Engineer: The target is the bacterial nucleoid-associated protein Amet_4780: MAKKGFPGMGGAPNMNNMMKQVQKMQKDMEKTQAALEEKEVEASAGGGAITVKVSGKKEVISIEIKPEVVDPEDVEMLQDLIMAAVNEAMRGAEEMVSKEMGKVTGGMNIPGLF

The starting nanobody, numbered sequentially along its chain, is: QVQLQESGGGLVQAGGSLRLSCAASGSISSIYQMGWYRQAPGKQREFVAISLGESDYPAGSVKGRFTISRDNAKNTVYLQMNSLEPEDTAVYYCNVEYLGTNYWGQGTQVTVSA

This is the structural model for those sequences.
Amino acid sequence: MAKKGFPGMGGAPNMNNMMKQVQKMQKDMEKTQAALEEKEVEASAGGGAITVKVSGKKEVISIEIKPEVVDPEDVEMLQDLIMAAVNEAMRGAEEMVSKEMGKVTGGMNIPGLF
Amino acid sequence: QVQLQESGGGLVQAGGSLRLSCAASGSISSIYQMGWYRQAPGKQREFVAISLGESDYPAGSVKGRFTISRDNAKNTVYLQMNSLEPEDTAVYYCNVEYLGTNYWGQGTQVTVSA
């Protein structure tokens, strides 16, 4: 282990600290993204007749439909109810991701300084 | 915050008509979903009709007898109930979904005598 008054190559310990900070932030962002992918957001349409769950990676997990809104003579109603619930669930998931990622990046506007 | 106020319920003989109204108030700009639900004693709440933007859908069980409509300028939804039957006796609830939150009115009693 070579020592010339500092640990490290080239005598630039502030550069090493900067790279460690960037790596830590990148790891924190990766952990947050992975956790968000496992979270669920729920939305409904028709007073709860249709309930949709989506994940934080915007995949539809489930659609629950009460039989009272399933009318073979009115498929358009069912389609519109499903779309309303899915679109609201997707909006909620986008909002959740934006909020949680904002907590990780708060105070660091340019993390790519490396 | 959304507050809902139903009106127009009452006692009517079979074959008669009633018109329900529900006014939404509070800090709201526009409402996509407005609907009507009912609950008879000892039964679960049941879908009656929904208005989704410019598309209006009665439930299959009341199709041809009940018509939903809305006045967007007043944030008010209406339910015109014709050819009423004793089986239509229930408390009728207004529902609004606004920005991911379901709001319910206190209900208005409709009683249909033979």

Analyst: All structures and binding effects here are model predictions, and experiments might show something different.

Engineer: What does Leu52Pro do? This CDR2 leucine rests against Asp80 and Leu81 on a target helix.

Analyst: Predicted affinity decreases sharply, and no reliable pose emerges. Proline probably distorts the loop while removing leucine's nonpolar reach. The starting design remains the incumbent.

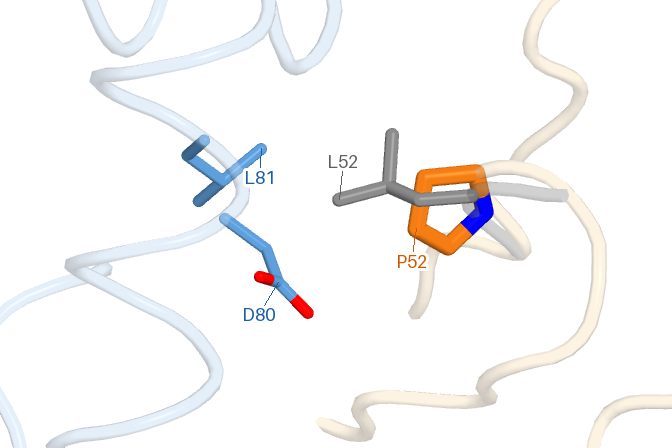
Leu52Pro overlaid on the earlier pose near Asp80 and Leu81, with the old side chain gray, the new one orange and target residues blue. Dashes in these pictures mark polar contacts in a single prediction; some don't hold up in repeat predictions, and the text doesn't count them.

Engineer: And Gln33Glu in CDR1? The glutamine touches target Ala45 and hydrogen-bonds to the Gly46 backbone.

Analyst: This design is predicted to bind better and becomes the incumbent. Glutamate keeps the same contacts, so they don't explain the gain, though binder Leu99 adds a backbone hydrogen bond to target Arg91.

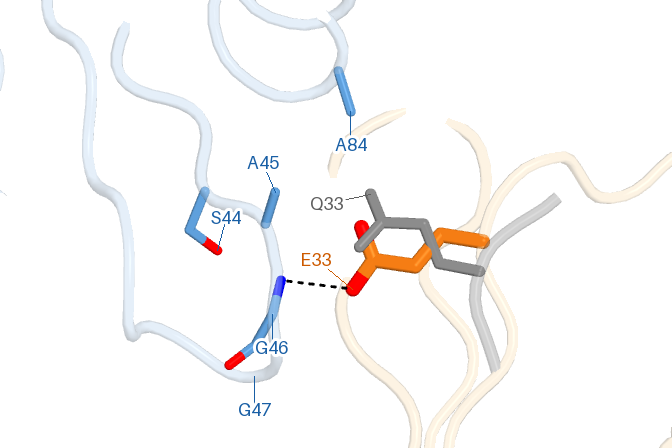
Gln33Glu beside target Ser44, Ala45, Gly46 and Gly47.

Engineer: What about Tyr57Met in CDR2? The tyrosine lies against target Asp74, Glu76, Met77 and Asp80, hydrogen-bonding to Asp80 and the Glu76 backbone.

Analyst: It is predicted to bind much worse, with no dependable placement. Methionine offers neither a flat ring nor a hydrogen-bond donor, and this acidic patch may need both.

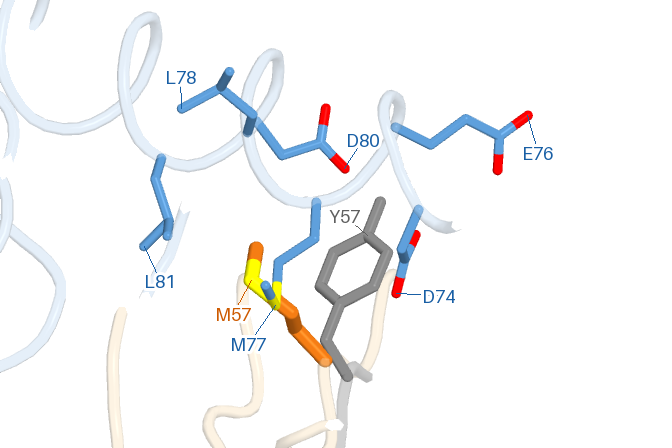
Tyr57Met overlaid on the earlier pose near target Glu76, Met77 and Asp80.

Engineer: How does Tyr57Phe fare against that patch?

Analyst: Predicted affinity decreases. The ring still meets Glu76, Met77 and Asp80, but the hydrogen bonds and the Asp74 contact disappear. Since only the hydroxyl is removed, it likely contributes, while the ring alone can sustain a pose.

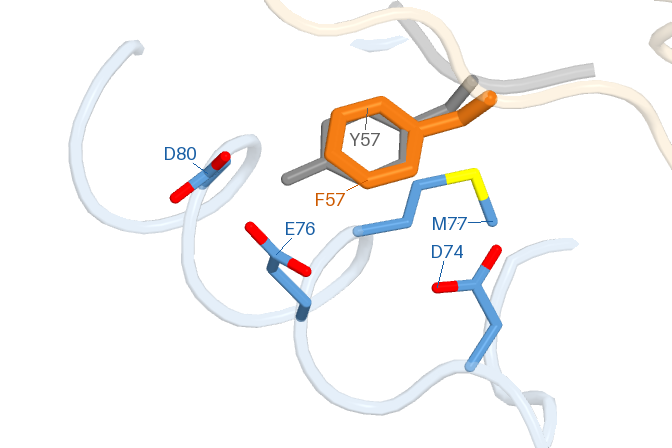
Tyr57Phe with target Asp74, Glu76, Met77 and Asp80.

Engineer: Next is Gly100Arg in CDR3, where the glycine backbone hydrogen-bonds to target Glu88.

Analyst: Predicted affinity increases, making this the incumbent. Arginine forms salt bridges with the target's helical Glu88 and Glu95 and also contacts Ala43 and Gly92. Its long, positive side chain seems well matched to those acids. Binder Glu97 also gains a hydrogen bond to target Ser44, while the Leu99 bond goes.

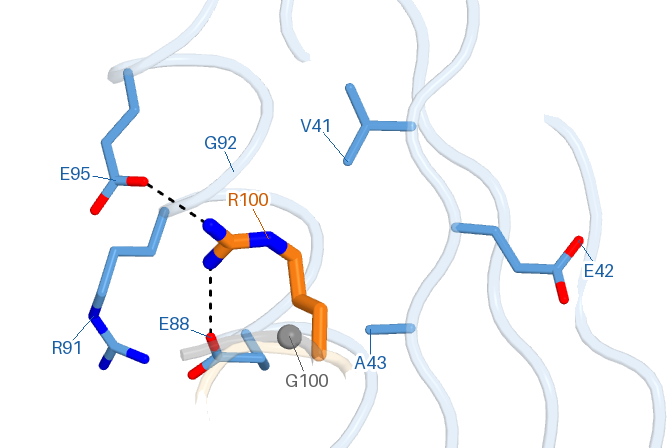
Gly100Arg with target Ala43, Glu88, Gly92 and Glu95.

Engineer: What of Tyr57Ser/Arg100Thr? That replaces both the ring beside target Asp80 and the arginine bridging Glu88 and Glu95.

Analyst: The pair is predicted to bind far worse, and the pose becomes uncertain. Small hydroxyl side chains probably lack the reach of the originals, but this design can't apportion the loss between them.

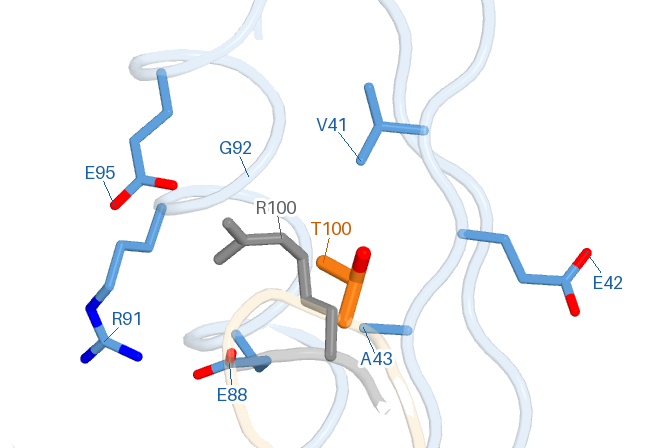
Arg100Thr near target Glu88, Arg91 and Glu95.

Engineer: And Tyr57Ala alone? In the incumbent, the tyrosine covers target Glu76, Met77 and Asp80 and hydrogen-bonds to the last.

Analyst: Predicted affinity decreases steeply, with no trustworthy pose. A methyl group presumably leaves that helix surface uncovered, and Arg100 doesn't compensate.

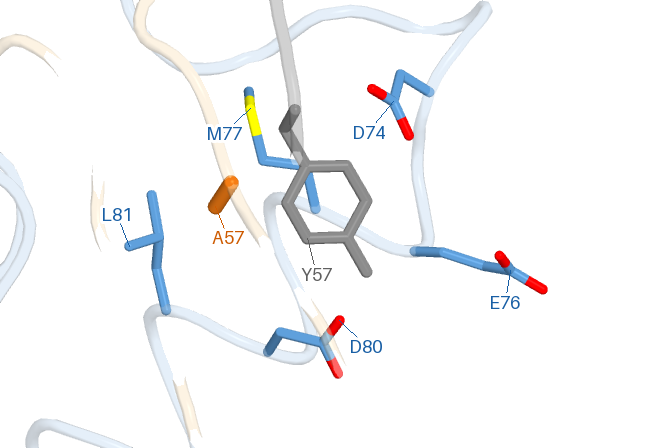
Tyr57Ala near target Glu76, Met77, Asp80 and Leu81.

Engineer: Tyr57Asn puts an amide against the same residues. What happens?

Analyst: It is predicted to bind much worse and finds no convincing placement. Asparagine can donate hydrogen bonds, but is probably too small to replace the ring.

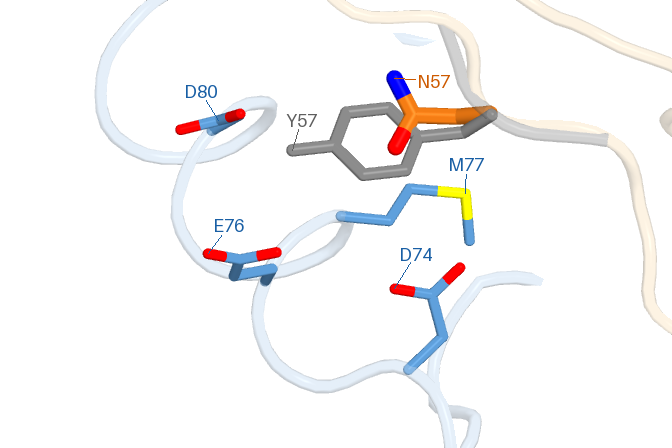
Tyr57Asn overlaid on the earlier pose near target Asp74, Glu76, Met77 and Asp80.

Engineer: What does Leu52Pro do in the present incumbent, where leucine still touches target Asp80 and Leu81?

Analyst: Again the decrease in predicted affinity is large and the pose unreliable. The substitutions gained since don't appear to offset proline's constraint on CDR2.

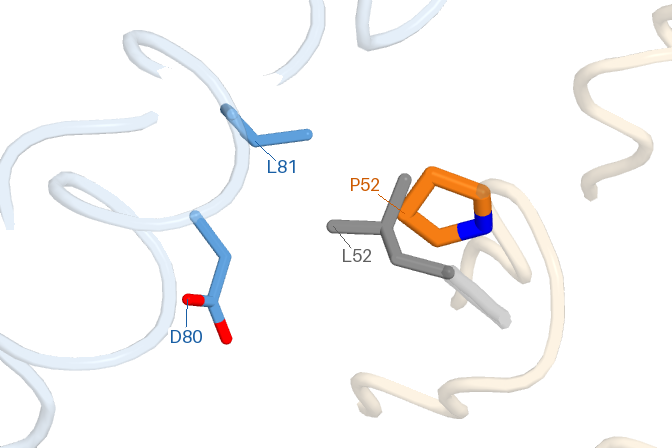
Leu52Pro beside target Asp80 and Leu81.

Engineer: Consider Ser29Asp/Tyr57His. The CDR1 serine has no lasting target contact, while the tyrosine meets Glu76, Met77 and Asp80.

Analyst: Predicted affinity is about the same, so the incumbent stays. Asp29 makes no steady contact either. His57 lies against Glu76 and Met77 and keeps the Asp80 hydrogen bond. A ring with a donor may be what matters, though histidine isn't isolated here.

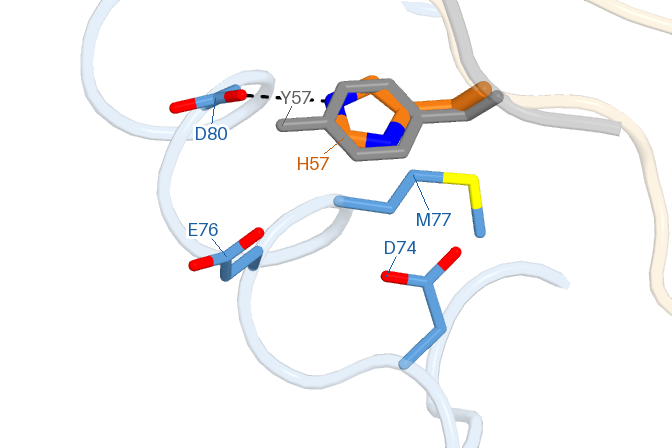
Tyr57His with target Asp74, Glu76, Met77 and Asp80.

Engineer: How about Arg100Tyr, replacing the salt-bridge partner of target Glu88 and Glu95?

Analyst: That design is predicted to bind worse. Tyrosine contacts Glu88, Arg91 and Gly92 and hydrogen-bonds to Glu95, while its backbone bonds to Glu88. These neutral interactions apparently fall short of charge pairing.

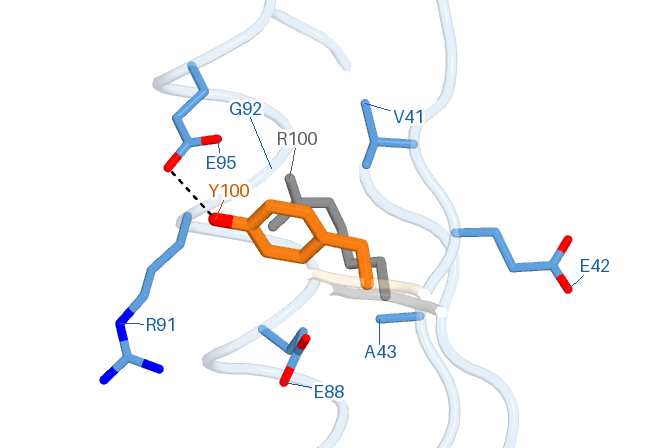
Arg100Tyr with target Glu88, Arg91, Gly92 and Glu95.

Engineer: And Arg100His, facing the same glutamates?

Analyst: Predicted affinity decreases. Histidine hydrogen-bonds to both and touches Arg91, but forms no salt bridge, and binder Glu97 loses target Ser44. Being shorter and mostly uncharged at neutral pH, it likely complements the acids less well.

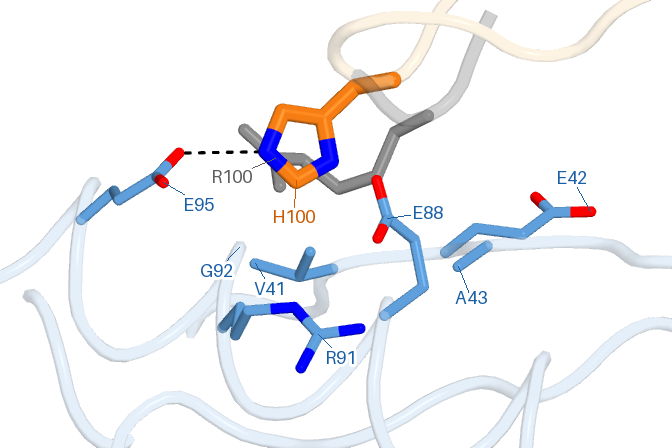
Arg100His with target Glu88, Arg91 and Glu95.

Engineer: Next comes Leu52Ile/Asn102Leu. The leucine touches target Asp80 and Leu81, and the CDR3 asparagine touches Gly47 in a target loop.

Analyst: Together they are predicted to bind better, and both enter the incumbent. Each new residue keeps its predecessor's partners. Binder Phe47 gains contact with target Glu68 and Val69, and Tyr57 with Asp74, although Tyr37 loses its hydrogen bond to the Gly47 backbone. Nonpolar packing may improve, but neither substitution can be credited alone.

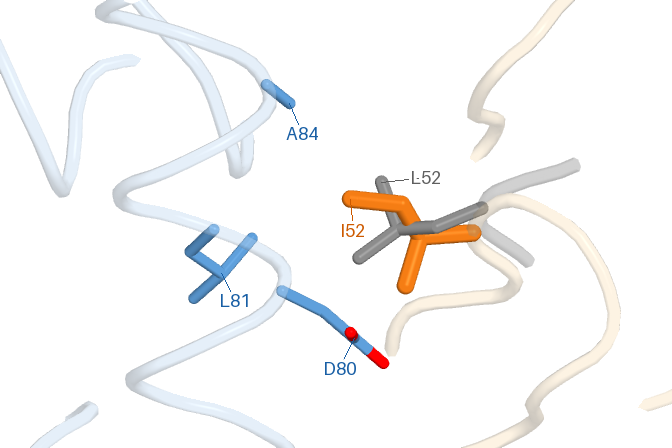
Leu52Ile with target Asp80, Leu81 and Ala84.

Engineer: What about Tyr57Pro? The tyrosine now spans target Asp74, Glu76, Met77 and Asp80, still hydrogen-bonded to Asp80.

Analyst: A large decrease in predicted affinity follows, without a credible pose. Proline's ring is neither aromatic nor a donor, and it may also bend the backbone.

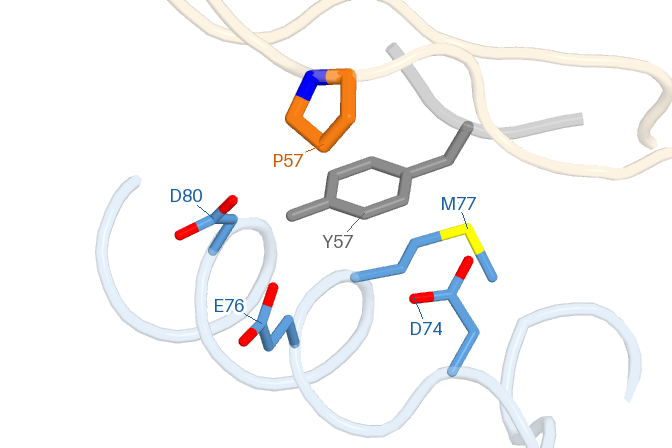
Tyr57Pro overlaid on the earlier pose near target Asp74, Glu76, Met77 and Asp80.

Engineer: And Asn95Gly in CDR3, where the asparagine only grazes target Gly47?

Analyst: Predicted affinity hardly changes, and the incumbent stands. Glycine has no steady contact, and binder Tyr37 shifts its hydrogen bond from the target's Gly46 backbone to Gly47. The asparagine seems to contribute little.

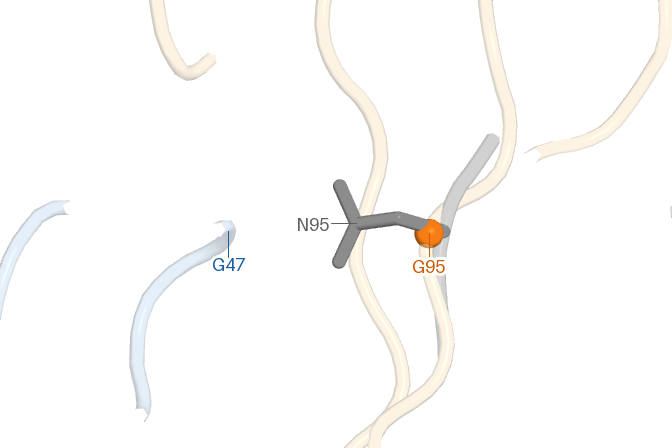
Asn95Gly beside target Gly47.

Engineer: How does Tyr57Gln do in place of the ring against target Met77 and its acidic neighbors?

Analyst: It is predicted to bind far worse, with no settled pose. Glutamine reaches farther than asparagine, yet a flexible donor apparently can't replace an aromatic face.

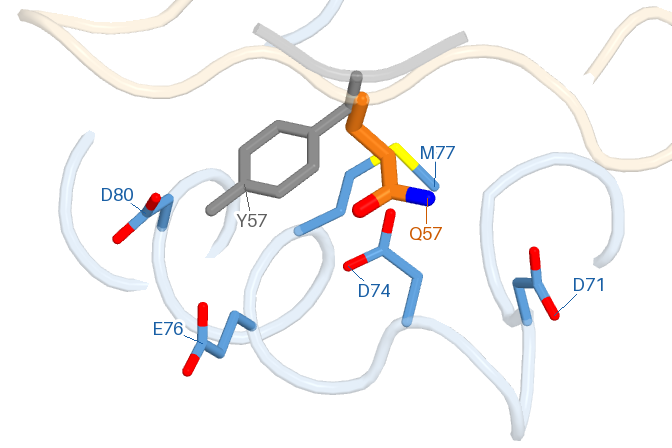
Tyr57Gln overlaid on the earlier pose near target Asp74, Glu76, Met77 and Asp80.

Engineer: What about Glu97Tyr in CDR3? The glutamate lies along Ser44 and Ala45 on a target strand and hydrogen-bonds to Ser44.

Analyst: Predicted affinity holds roughly level, so it isn't kept. Tyrosine contacts Ala43 and Ser44 and bonds to the Ser44 backbone, while binder Trp104 loses target Gly47. This looks like an even exchange of contacts.

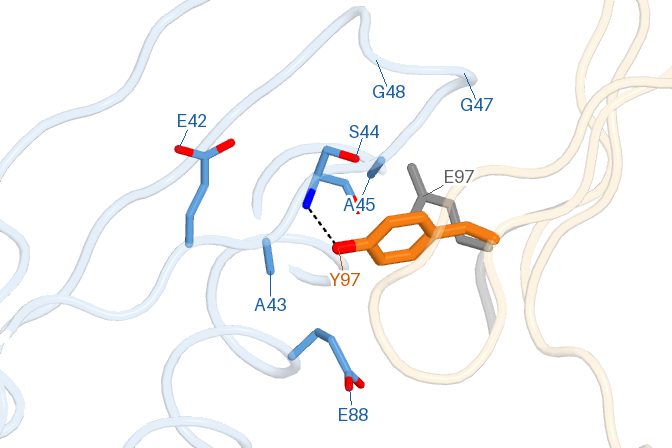
Glu97Tyr with target Ala43, Ser44, Ala45 and Gly47.

Engineer: And Arg100Ser? The arginine still touches target Ala43 and Gly92 and pairs with Glu88 and Glu95.

Analyst: Predicted affinity decreases greatly. Serine hydrogen-bonds to Glu88 and Arg91, but the salt bridges and all contact with Glu95 vanish, and binder Phe47 loses its packing against target Glu68 and Val69. Lacking both charge and reach probably explains why it fares worse than tyrosine or histidine.

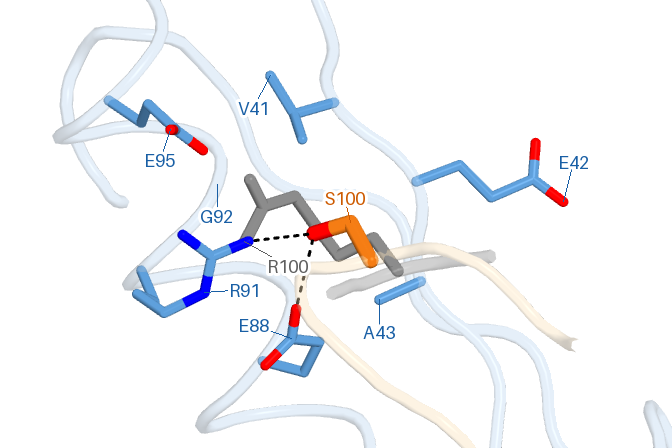
Arg100Ser with target Glu88, Arg91 and Glu95.

Engineer: What does Tyr57His/Glu97Tyr give? The outgoing residues hydrogen-bond to target Asp80 and Ser44, respectively.

Analyst: Predicted affinity is essentially unchanged, and the incumbent remains. His57 bonds to Asp74 and Asp80 and rests against Glu76 and Met77, while Tyr97 behaves as before. Since Glu97Tyr alone makes little difference, histidine appears to be a workable replacement at 57.

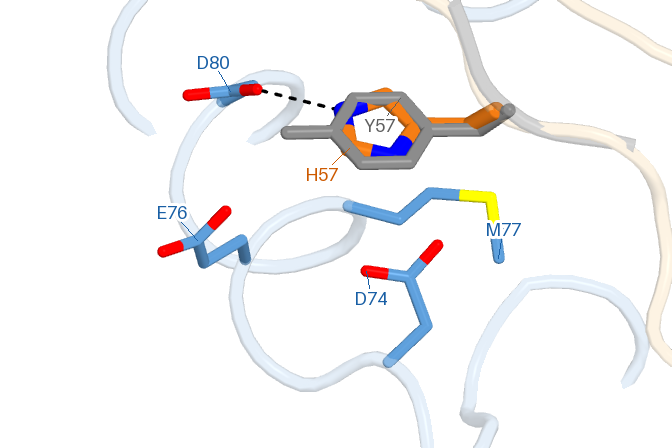
Tyr57His with target Asp74, Glu76, Met77 and Asp80.

Engineer: Which design is best overall?

Analyst: The one carrying Gln33Glu/Leu52Ile/Gly100Arg/Asn102Leu. It is predicted to bind far better than the start, with moderate confidence in its interface. Its sequence is: QVQLQESGGGLVQAGGSLRLSCAASGSISSIYEMGWYRQAPGKQREFVAISIGESDYPAGSVKGRFTISRDNAKNTVYLQMNSLEPEDTAVYYCNVEYLRTLYWGQGTQVTVSA

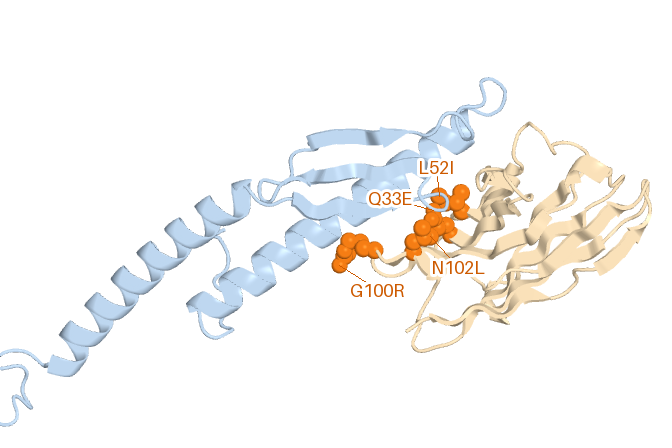
The whole final complex, with the target pale blue, the binder pale orange and side chains that differ from the start as orange spheres.

Engineer: So what does this target want from a binder?

Analyst: The predictions favor two anchors on acidic helical surfaces. Binder position 57 needs an aromatic ring that can hydrogen-bond to target Asp80 while covering Glu76 and Met77: tyrosine, or apparently histidine. Position 100 does best with arginine, long and positive, pairing with Glu88 and Glu95.

In support, they favor glutamate at 33 beside the target's Gly46 backbone and, as a pair, isoleucine at 52 against Leu81 and leucine at 102 against Gly47. Framework Tyr37, Phe47 and Trp104 also meet target loops, though their importance is untested. Positions 29, 95 and 97 seem tolerant of the substitutions tried.

The predictions argue against proline at 52, nonaromatic residues or loss of the donor at 57, and uncharged replacements at 100, especially small ones.